# Side-chain changes in a minibinder against a sigma-70 family RNA polymerase sigma factor

The target was a sigma-70 family RNA polymerase sigma factor, or possibly one domain of it. Proteins of this family direct bacterial RNA polymerase to promoters.

Target sequence: MTCTANLIKSTASMCWESVDEILCQAFYIKNTLIMGKSNSARIEEWIKSKGVVDRCCSGLSQHDWHANSAMVLCRVENILNDIEWALIKAEYGYDLSGIIDLTNYVLDRDSYIQPLECDALLEYLFLKNRTYTQMQDKFNFSAPKLNRKLRHIKTIINKLHCDCISKLDGQINED

Starting minibinder, 73 residues: SKILDEFNARMEWARNEFEKSLKNILAVAEDPSKAADPDDAGDPVEQRLSNLIEWLVLMPARITQKAIDKANQ

Folding the sequences together gives this model.
Amino acid sequence: MTCTANLIKSTASMCWESVDEILCQAFYIKNTLIMGKSNSARIEEWIKSKGVVDRCCSGLSQHDWHANSAMVLCRVENILNDIEWALIKAEYGYDLSGIIDLTNYVLDRDSYIQPLECDALLEYLFLKNRTYTQMQDKFNFSAPKLNRKLRHIKTIINKLHCDCISKLDGQINED
Amino acid sequence: SKILDEFNARMEWARNEFEKSLKNILAVAEDPSKAADPDDAGDPVEQRLSNLIEWLVLMPARITQKAIDKANQ
């Protein structure tokens, strides 16, 4: 039923969109623009693969979709503090700059994970740019050690993620 | 400029983190009981140092790419 909840569904009697769906869509559209000229077809295919893009969103041009995504992301950035925004960019935007900020955050609070390990663990979790075995080989991790490192960093990140979701969900419910 | 100020601030942080991590590596090499994970006490010092150096070498490029991405935002 939904695409960009706060900007498009003012006519809907009920909110079906989660914060997750809103962020996924906004970043997908943003990243398609960044990927170059051929991406207009990809946006249309992505929109079509969602079915008829929630009947309330049909008829929007590519320019309108990009404008809507920019407005949503600007609002999210204004609601969140810097590290919360970094998490959202890493999780939904696959943004390496957000991973740098998350590394800062983790290393400031933890000495169990070494700096290069932290970068790699966050890239593994958010970018999925290497396999579990490749992580083991790079750092000479036993499976139990890698699992402990992953659990540890996830605990730190999940606390921040919960704070982000609560903050954003509160803004949606108040509107 | 604003980009240069951000780069310098982030490199300052990286330098401080490098120093902190180096001190920890050396402390664990001297006294393995100081390792946060017992499995870390067995890691070769050379590997831990190599990883730390690799991390620092990569930081200027990563910070520069972050600034480029923000400018294109």
């Amino acid at each position: 039923m939904t695409c960009t909840a706060n900007l498009i569904k003012s006519t809907a009697s009920m909110c079906w969109e989660s914060v997750d769906e809103i962020l996924c869509q906004a970043f997908y559209i943003k990243n398609t623009l960044i990927m170059g000229k051929s991406n207009s077809a990809r946006i249309e295919e992505w929109i079509k693969s969602k079915g008829v893009v929630d009947r309330c969103c049909s008829g929007l041009s590519q320019h309108d979709w990009h404008a809507n995504s920019a407005m949503v992301l600007c609002r999210v950035e204004n609601i969140l503090n810097d590290i919360e925004w970094a998490l959202i960019k890493a999780e939904y935007g696959y943004d390496l700059s957000g991973i740098i900020d998350l590394t800062n955050y983790v290393l400031d609070r933890d000495s169990y994970i070494q700096p290069l390990e932290c970068d790699a663990l966050l890239e593994y979790l958010f970018l999925k740019n290497r396999t579990y075995t490749q992580m083991q080989d790079k750092f000479n991790f036993s499976a139990p050690k890698l699992n402990r490192k992953l659990r540890h960093i996830k605990t730190i990140i999940n606390k921040l993620h919960c704070d982000c979701i609560s903050k954003l969900d509160g803004q949606i419910n108040e509107d | 400029s604003k980009i240069l100020d951000e780069f310098n601030a982030r490199m300052e942080w990286a330098r401080n983190e490098f120093e902190k991590s180096l001190k920890n590596i050396l402390a664990v090499a001297e006294d393995p009981s100081k390792a946060a994970d017992p499995d870390d006490a067995g890691d070769p010092v050379e590997q831990r140092l190599s990883n730390l150096i690799e991390w620092l070498v990569l930081m200027p490029a990563r910070i520069t790419q972050k600034a480029i991405d923000k400018a294109n935002q």

The site on the target was largely helical. It combined the nonpolar side chains of Ile100, Leu107, Pro115 and Leu116 with the acidic Asp101, Asp108, Asp119 and Glu123 and the basic Lys138, Lys145, Arg148 and Lys149. Helices 1 and 3 of the binder met the nonpolar and acidic residues, while helix 2 and its flanking loops faced most of the basic ones.

All structures and outcomes described here were computed, and none was confirmed by experiment. Each candidate was made from, and compared with, the best design so far, called the reference. Changes always refer to binder residues.

1. Trp55Leu, in helix 3, caused a large fall in predicted affinity. The tryptophan had rested against target Pro115 and Leu116 and formed a hydrogen bond with Asp119. Leucine is smaller and has no side-chain donor, so it probably could not fill both roles, although the candidate could not be placed reliably enough to show its contacts.

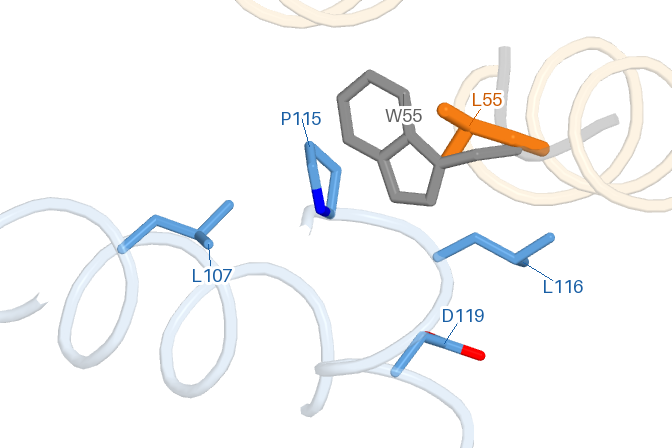
Trp55Leu near target Leu107, Pro115, Leu116 and Asp119, with the old side chain in gray, the new one in orange and target residues in blue. Each close-up shows one of several predicted models, with close polar atoms joined by dashes; the text goes by what most predictions agree on, which may be fewer bonds.

2. With Trp55Ser, the modelled interface deteriorated sharply. No dependable binding arrangement emerged. Serine can donate a hydrogen bond, but it is short and offers little surface to target Pro115 and Leu116. Together, the two replacements suggested that this position needed the breadth and reach of the indole ring, and Trp55 was retained.

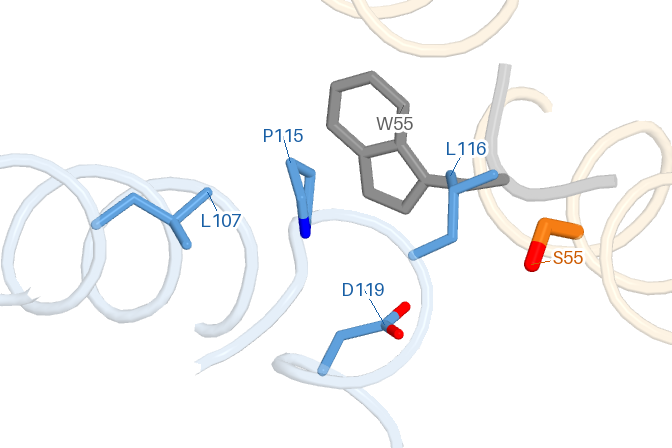
Trp55Ser with target Leu107, Pro115, Leu116 and Asp119.

3. Arg62Asn, in helix 3, lowered predicted affinity. Arginine had lain against target Ile100 and formed salt bridges with Asp119 and Glu123, whereas asparagine only grazed Ile100. Binder Trp13 also lost its hydrogen bond to target Asp108. A long, positive side chain appeared better suited to this acidic surface, and the change was discarded.

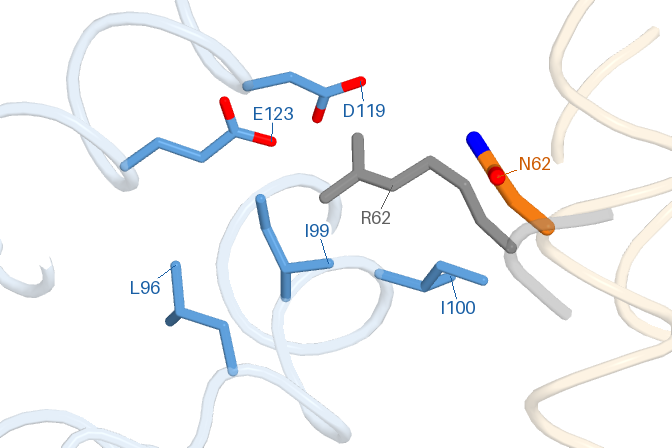
Arg62Asn with target Leu96, Ile99, Ile100, Asp119 and Glu123.

4. Asn24Gln, in helix 1, improved the modelled interface and gave a new reference. Asparagine had just reached target Gln114, and the longer glutamine brushed both Ser111 and Gln114. Elsewhere, binder Arg62 lost its packing against target Asp119. These marginal differences did not explain the gain.

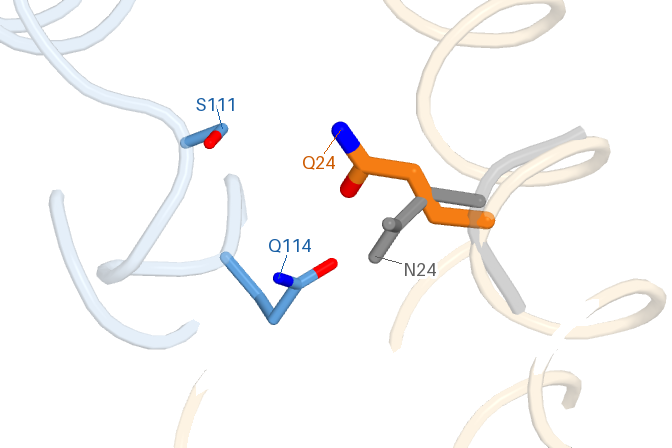
Asn24Gln beside target Ser111 and Gln114.

5. Predicted affinity fell with Asp43Glu+Asn51Met+Glu54Val+Lys66Asn, and the set was not kept. In a binder loop, Glu43 preserved the salt bridge to target Lys145. In helix 3, Met51 added target Phe139 to the existing Leu116 contact, but Val54 gave up both Leu116 and a salt bridge to Lys138. Binder Asn66 exchanged a salt bridge with target Asp101 for contact with Ile100 and a hydrogen bond to the Ser97 backbone. Binder Lys20, Ser21 and Trp55 also lost interactions. The missing charge pairs may have mattered, but no single change could be blamed.

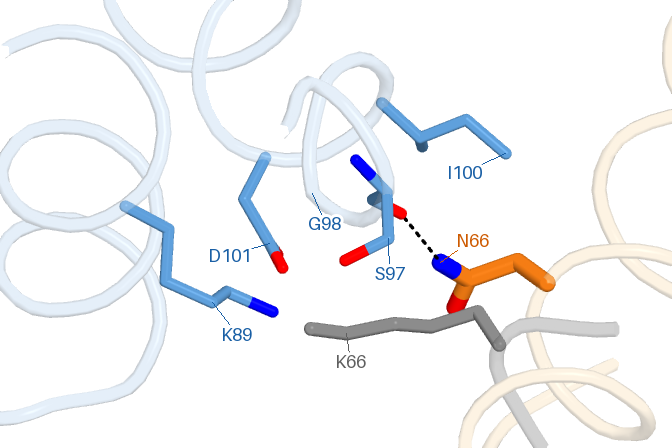
Lys66Asn with target Lys89, Ser97, Gly98, Ile100 and Asp101.

6. Gln47Val+Leu52Phe+Glu54Asp+Gln73His brought a severe deterioration of the modelled interface. In the reference, binder Leu52 had met target Pro115, and binder Glu54 had engaged Leu116 and Lys138, while both glutamines made only glancing contact. A bulkier ring or a shorter acid might have disturbed the fit of helix 3, but the candidate's placement was too uncertain to establish a cause. The reference stood.

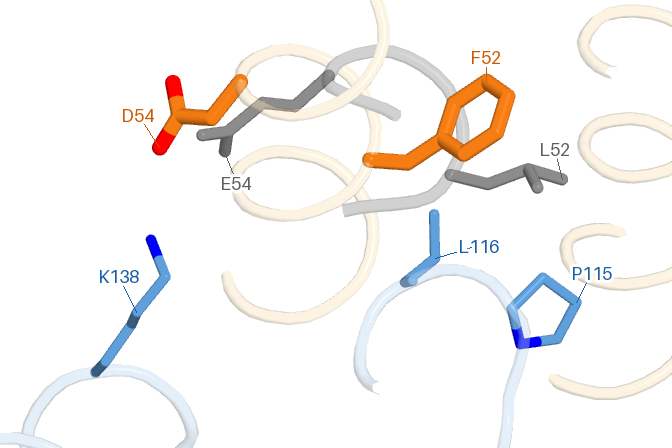
Leu52Phe+Glu54Asp with target Pro115, Leu116 and Lys138.

7. For Ser21Met+Gln24Arg+Asp43Thr+Lys66Arg, predicted affinity fell steeply. Binder Met21 lost the serine's contact with target Pro115, and binder Arg24 only skimmed Gln114. Thr43 replaced the salt bridge to target Lys145 with a hydrogen bond to the Phe139 backbone, while Arg66 kept the pairing with target Asp101 and lay against Ile100. Binder Gln47 and Asn51 gained hydrogen bonds to the target Lys138 backbone, but binder Glu17 and Lys20 both let go of Leu107. Helix 1 may therefore have been less well seated, though the individual effects could not be separated. None of these changes was retained.

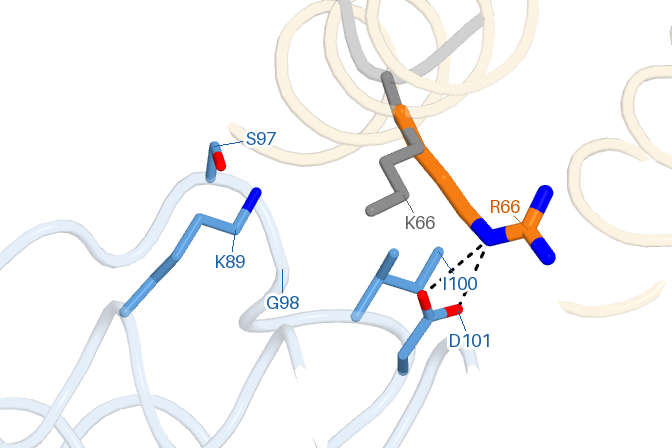
Lys66Arg with target Lys89, Ser97, Gly98, Ile100 and Asp101.

8. Met59Arg, in helix 3, raised predicted affinity and was carried forward. Methionine had scarcely reached target Asp119, whereas arginine formed a salt bridge with it. Supplying a positive partner for this carboxylate apparently outweighed the loss of a hydrogen bond between binder Trp13 and target Asn104. Binder Glu17 also no longer sat close to the like charge of target Asp108.

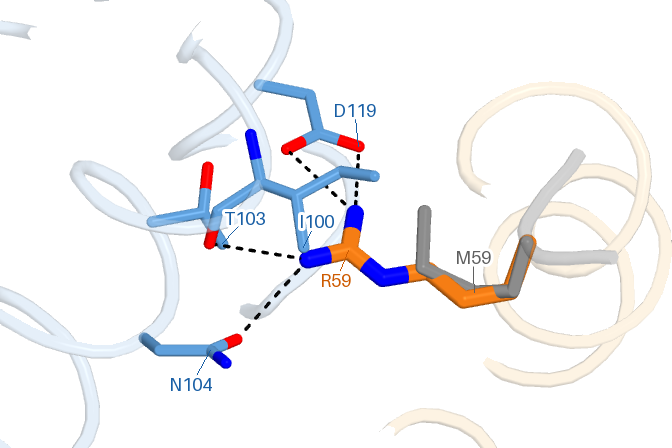
Met59Arg with target Ile100, Thr103, Asn104 and Asp119.

9. Glu17Arg, in helix 1, left predicted affinity essentially unchanged and was not adopted. Both side chains leaned on target Leu107, and reversing the charge produced no new salt bridge. Meanwhile, binder Ser21 lost contact with target Pro115, and binder Arg59 its pairing with Asp119.

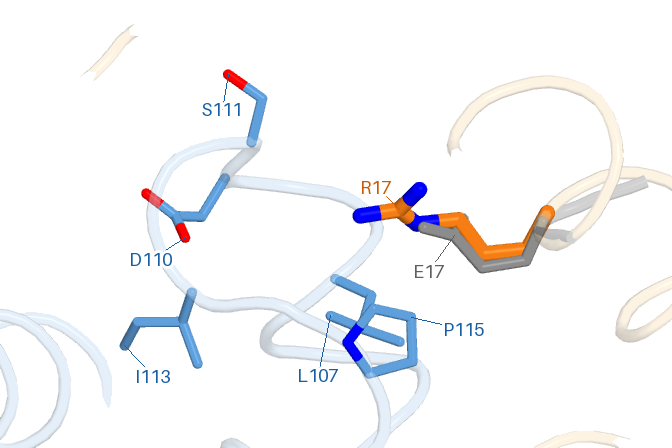
Glu17Arg with target Leu107, Asp110, Ser111, Ile113 and Pro115.

10. The modelled interface improved with Ile3Leu+Trp13Tyr+Glu17Arg+Lys66Met, which became the reference. In helix 1, Trp13 had lain against target Asn104 and Leu107; tyrosine instead contacted Asn104 and Asp108, hydrogen bonding to the backbone of the former and to the latter. Binder Arg17 kept the Leu107 contact and added a hydrogen bond to its backbone, contact with target Pro115 and a salt bridge to Asp108. Met66 gave up the salt bridge to target Asp101 and rested on Ser97 as well as Ile100. Position 3 had no stable contact before or after. Since Glu17Arg alone had been neutral, any benefit from it probably depended on the accompanying changes, and the gain could be assigned only to the set.

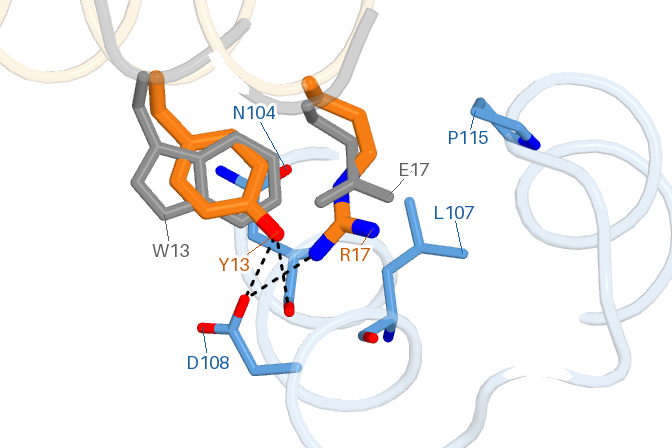
Trp13Tyr+Glu17Arg with target Asn104, Leu107, Asp108 and Pro115.

11. Asp40Tyr, in helix 2, made no appreciable difference to predicted affinity, so the reference remained. Aspartate had formed salt bridges with target Lys145 and Lys149, while tyrosine found no lasting partner. Other contacts shifted, including a new hydrogen bond from binder Arg48 to target Gln114. Either these compensated or the salt bridges had contributed little.

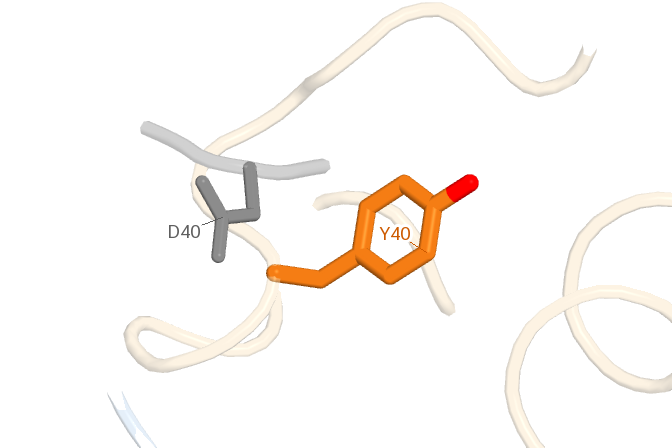
Asp40Tyr, with the old binder laid onto the new pose and no target residue near enough to be drawn.

12. Predicted affinity held steady with Asp39Ala, also in helix 2. The aspartate had contacted target Lys145 and paired with Arg148, both of which alanine touched only lightly. Binder Arg48 gained contact with target Gln114. The lost salt bridge seemed dispensable, but the change offered no advantage and was set aside.

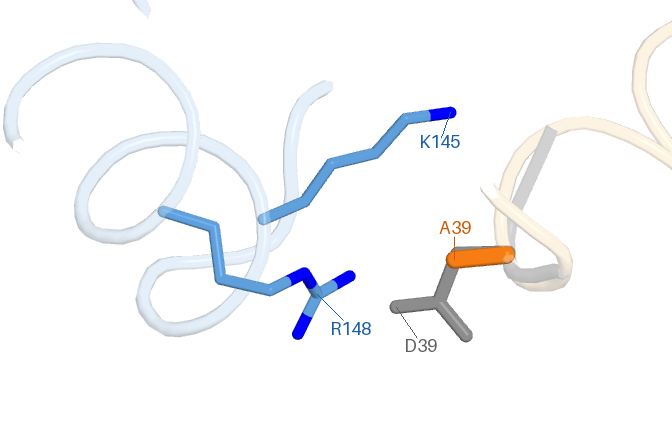
Asp39Ala beside target Lys145 and Arg148.

13. With Asp40Ser, the modelled interface neither improved nor deteriorated, and aspartate was kept. Serine lost the salt bridges to target Lys145 and Lys149 and made no consistent contact in their place. Because both a small and a large neutral residue were tolerated, these pairings probably added little, as is common for charges that water can solvate instead.

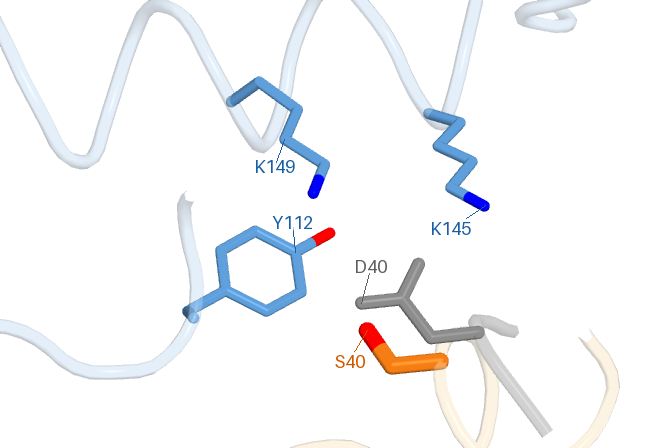
Asp40Ser with target Tyr112, Lys145 and Lys149.

14. Arg59Tyr made the modelled interface deteriorate and was rejected. In the reference, arginine lay against target Ile100, hydrogen bonded to Asn104 and formed a salt bridge with Asp119. Tyrosine merely brushed Ile100 and Asn104, and contacts gained elsewhere did not make up the difference. Arginine had now outperformed both methionine and tyrosine, suggesting that its charge and hydrogen bonding mattered more than bulk.

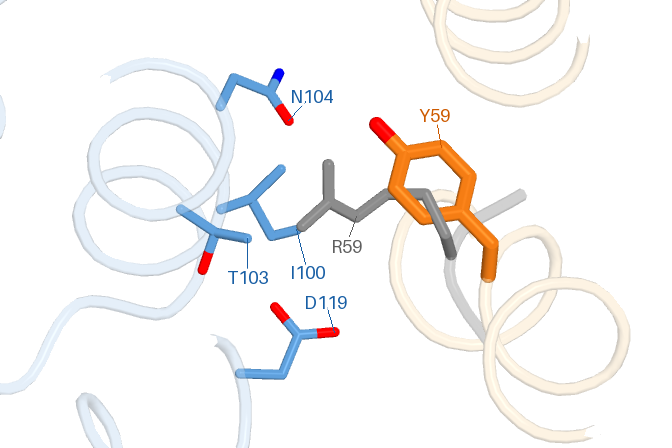
Arg59Tyr with target Ile100, Thr103, Asn104 and Asp119.

15. After Arg48Lys, in helix 3, predicted affinity was about the same, and the reference was retained. Arginine had made only faint contact with target Gln114, and lysine made none that persisted. The result was consistent with a charge-preserving change at the edge of the interface.

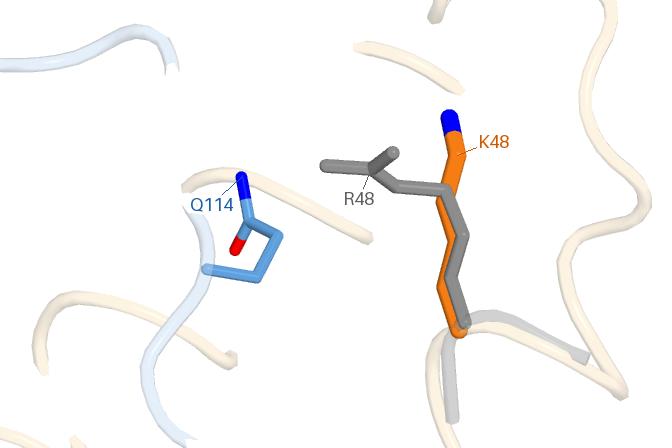
Arg48Lys beside target Gln114.

The best design overall was candidate 10, which carried Ile3Leu+Trp13Tyr+Glu17Arg+Asn24Gln+Met59Arg+Lys66Met relative to the start. Its modelled interface was greatly improved over that of the starting design and was predicted with confidence.

Final sequence: SKLLDEFNARMEYARNRFEKSLKQILAVAEDPSKAADPDDAGDPVEQRLSNLIEWLVLRPARITQMAIDKANQ

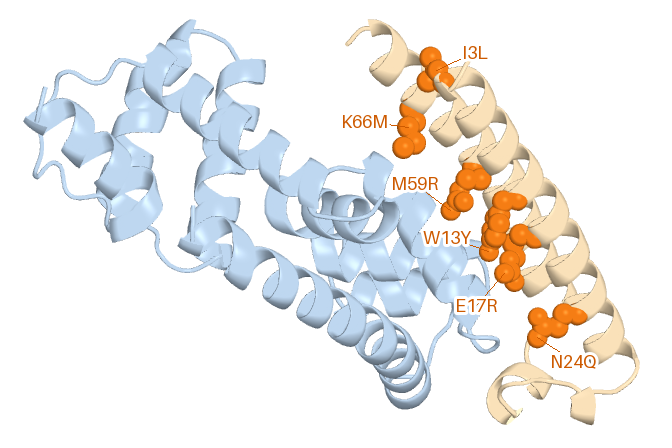
The whole final complex, with the target in pale blue, the binder in pale orange and the side chains that differ from the start as orange spheres.

Taken together, the predictions favored a binder whose helix 3 combined a large aromatic residue with long, positive side chains. Trp55 covered target Pro115 and Leu116 while hydrogen bonding to Asp119. Binder Arg59 and Arg62 lay against target Ile100 and paired with Asp119 and Glu123, respectively. Single changes supported all three choices, and also glutamine at position 24, for no evident structural reason. Binder Tyr13 and Arg17, as polar partners for the target's Asn104 to Asp108 stretch, and the nonpolar Met66 beside target Ile100 were favored only as part of a set.

The predictions were largely indifferent to the individual changes tried at binder positions 39, 40 and 48, even where salt bridges were lost. They argued against shrinking Trp55 or placing neutral residues at positions 59 and 62. More tentatively, they favored keeping binder Ser21 and Leu52 and the acidic Asp43 and Glu54, which were replaced only in combinations that lowered predicted affinity.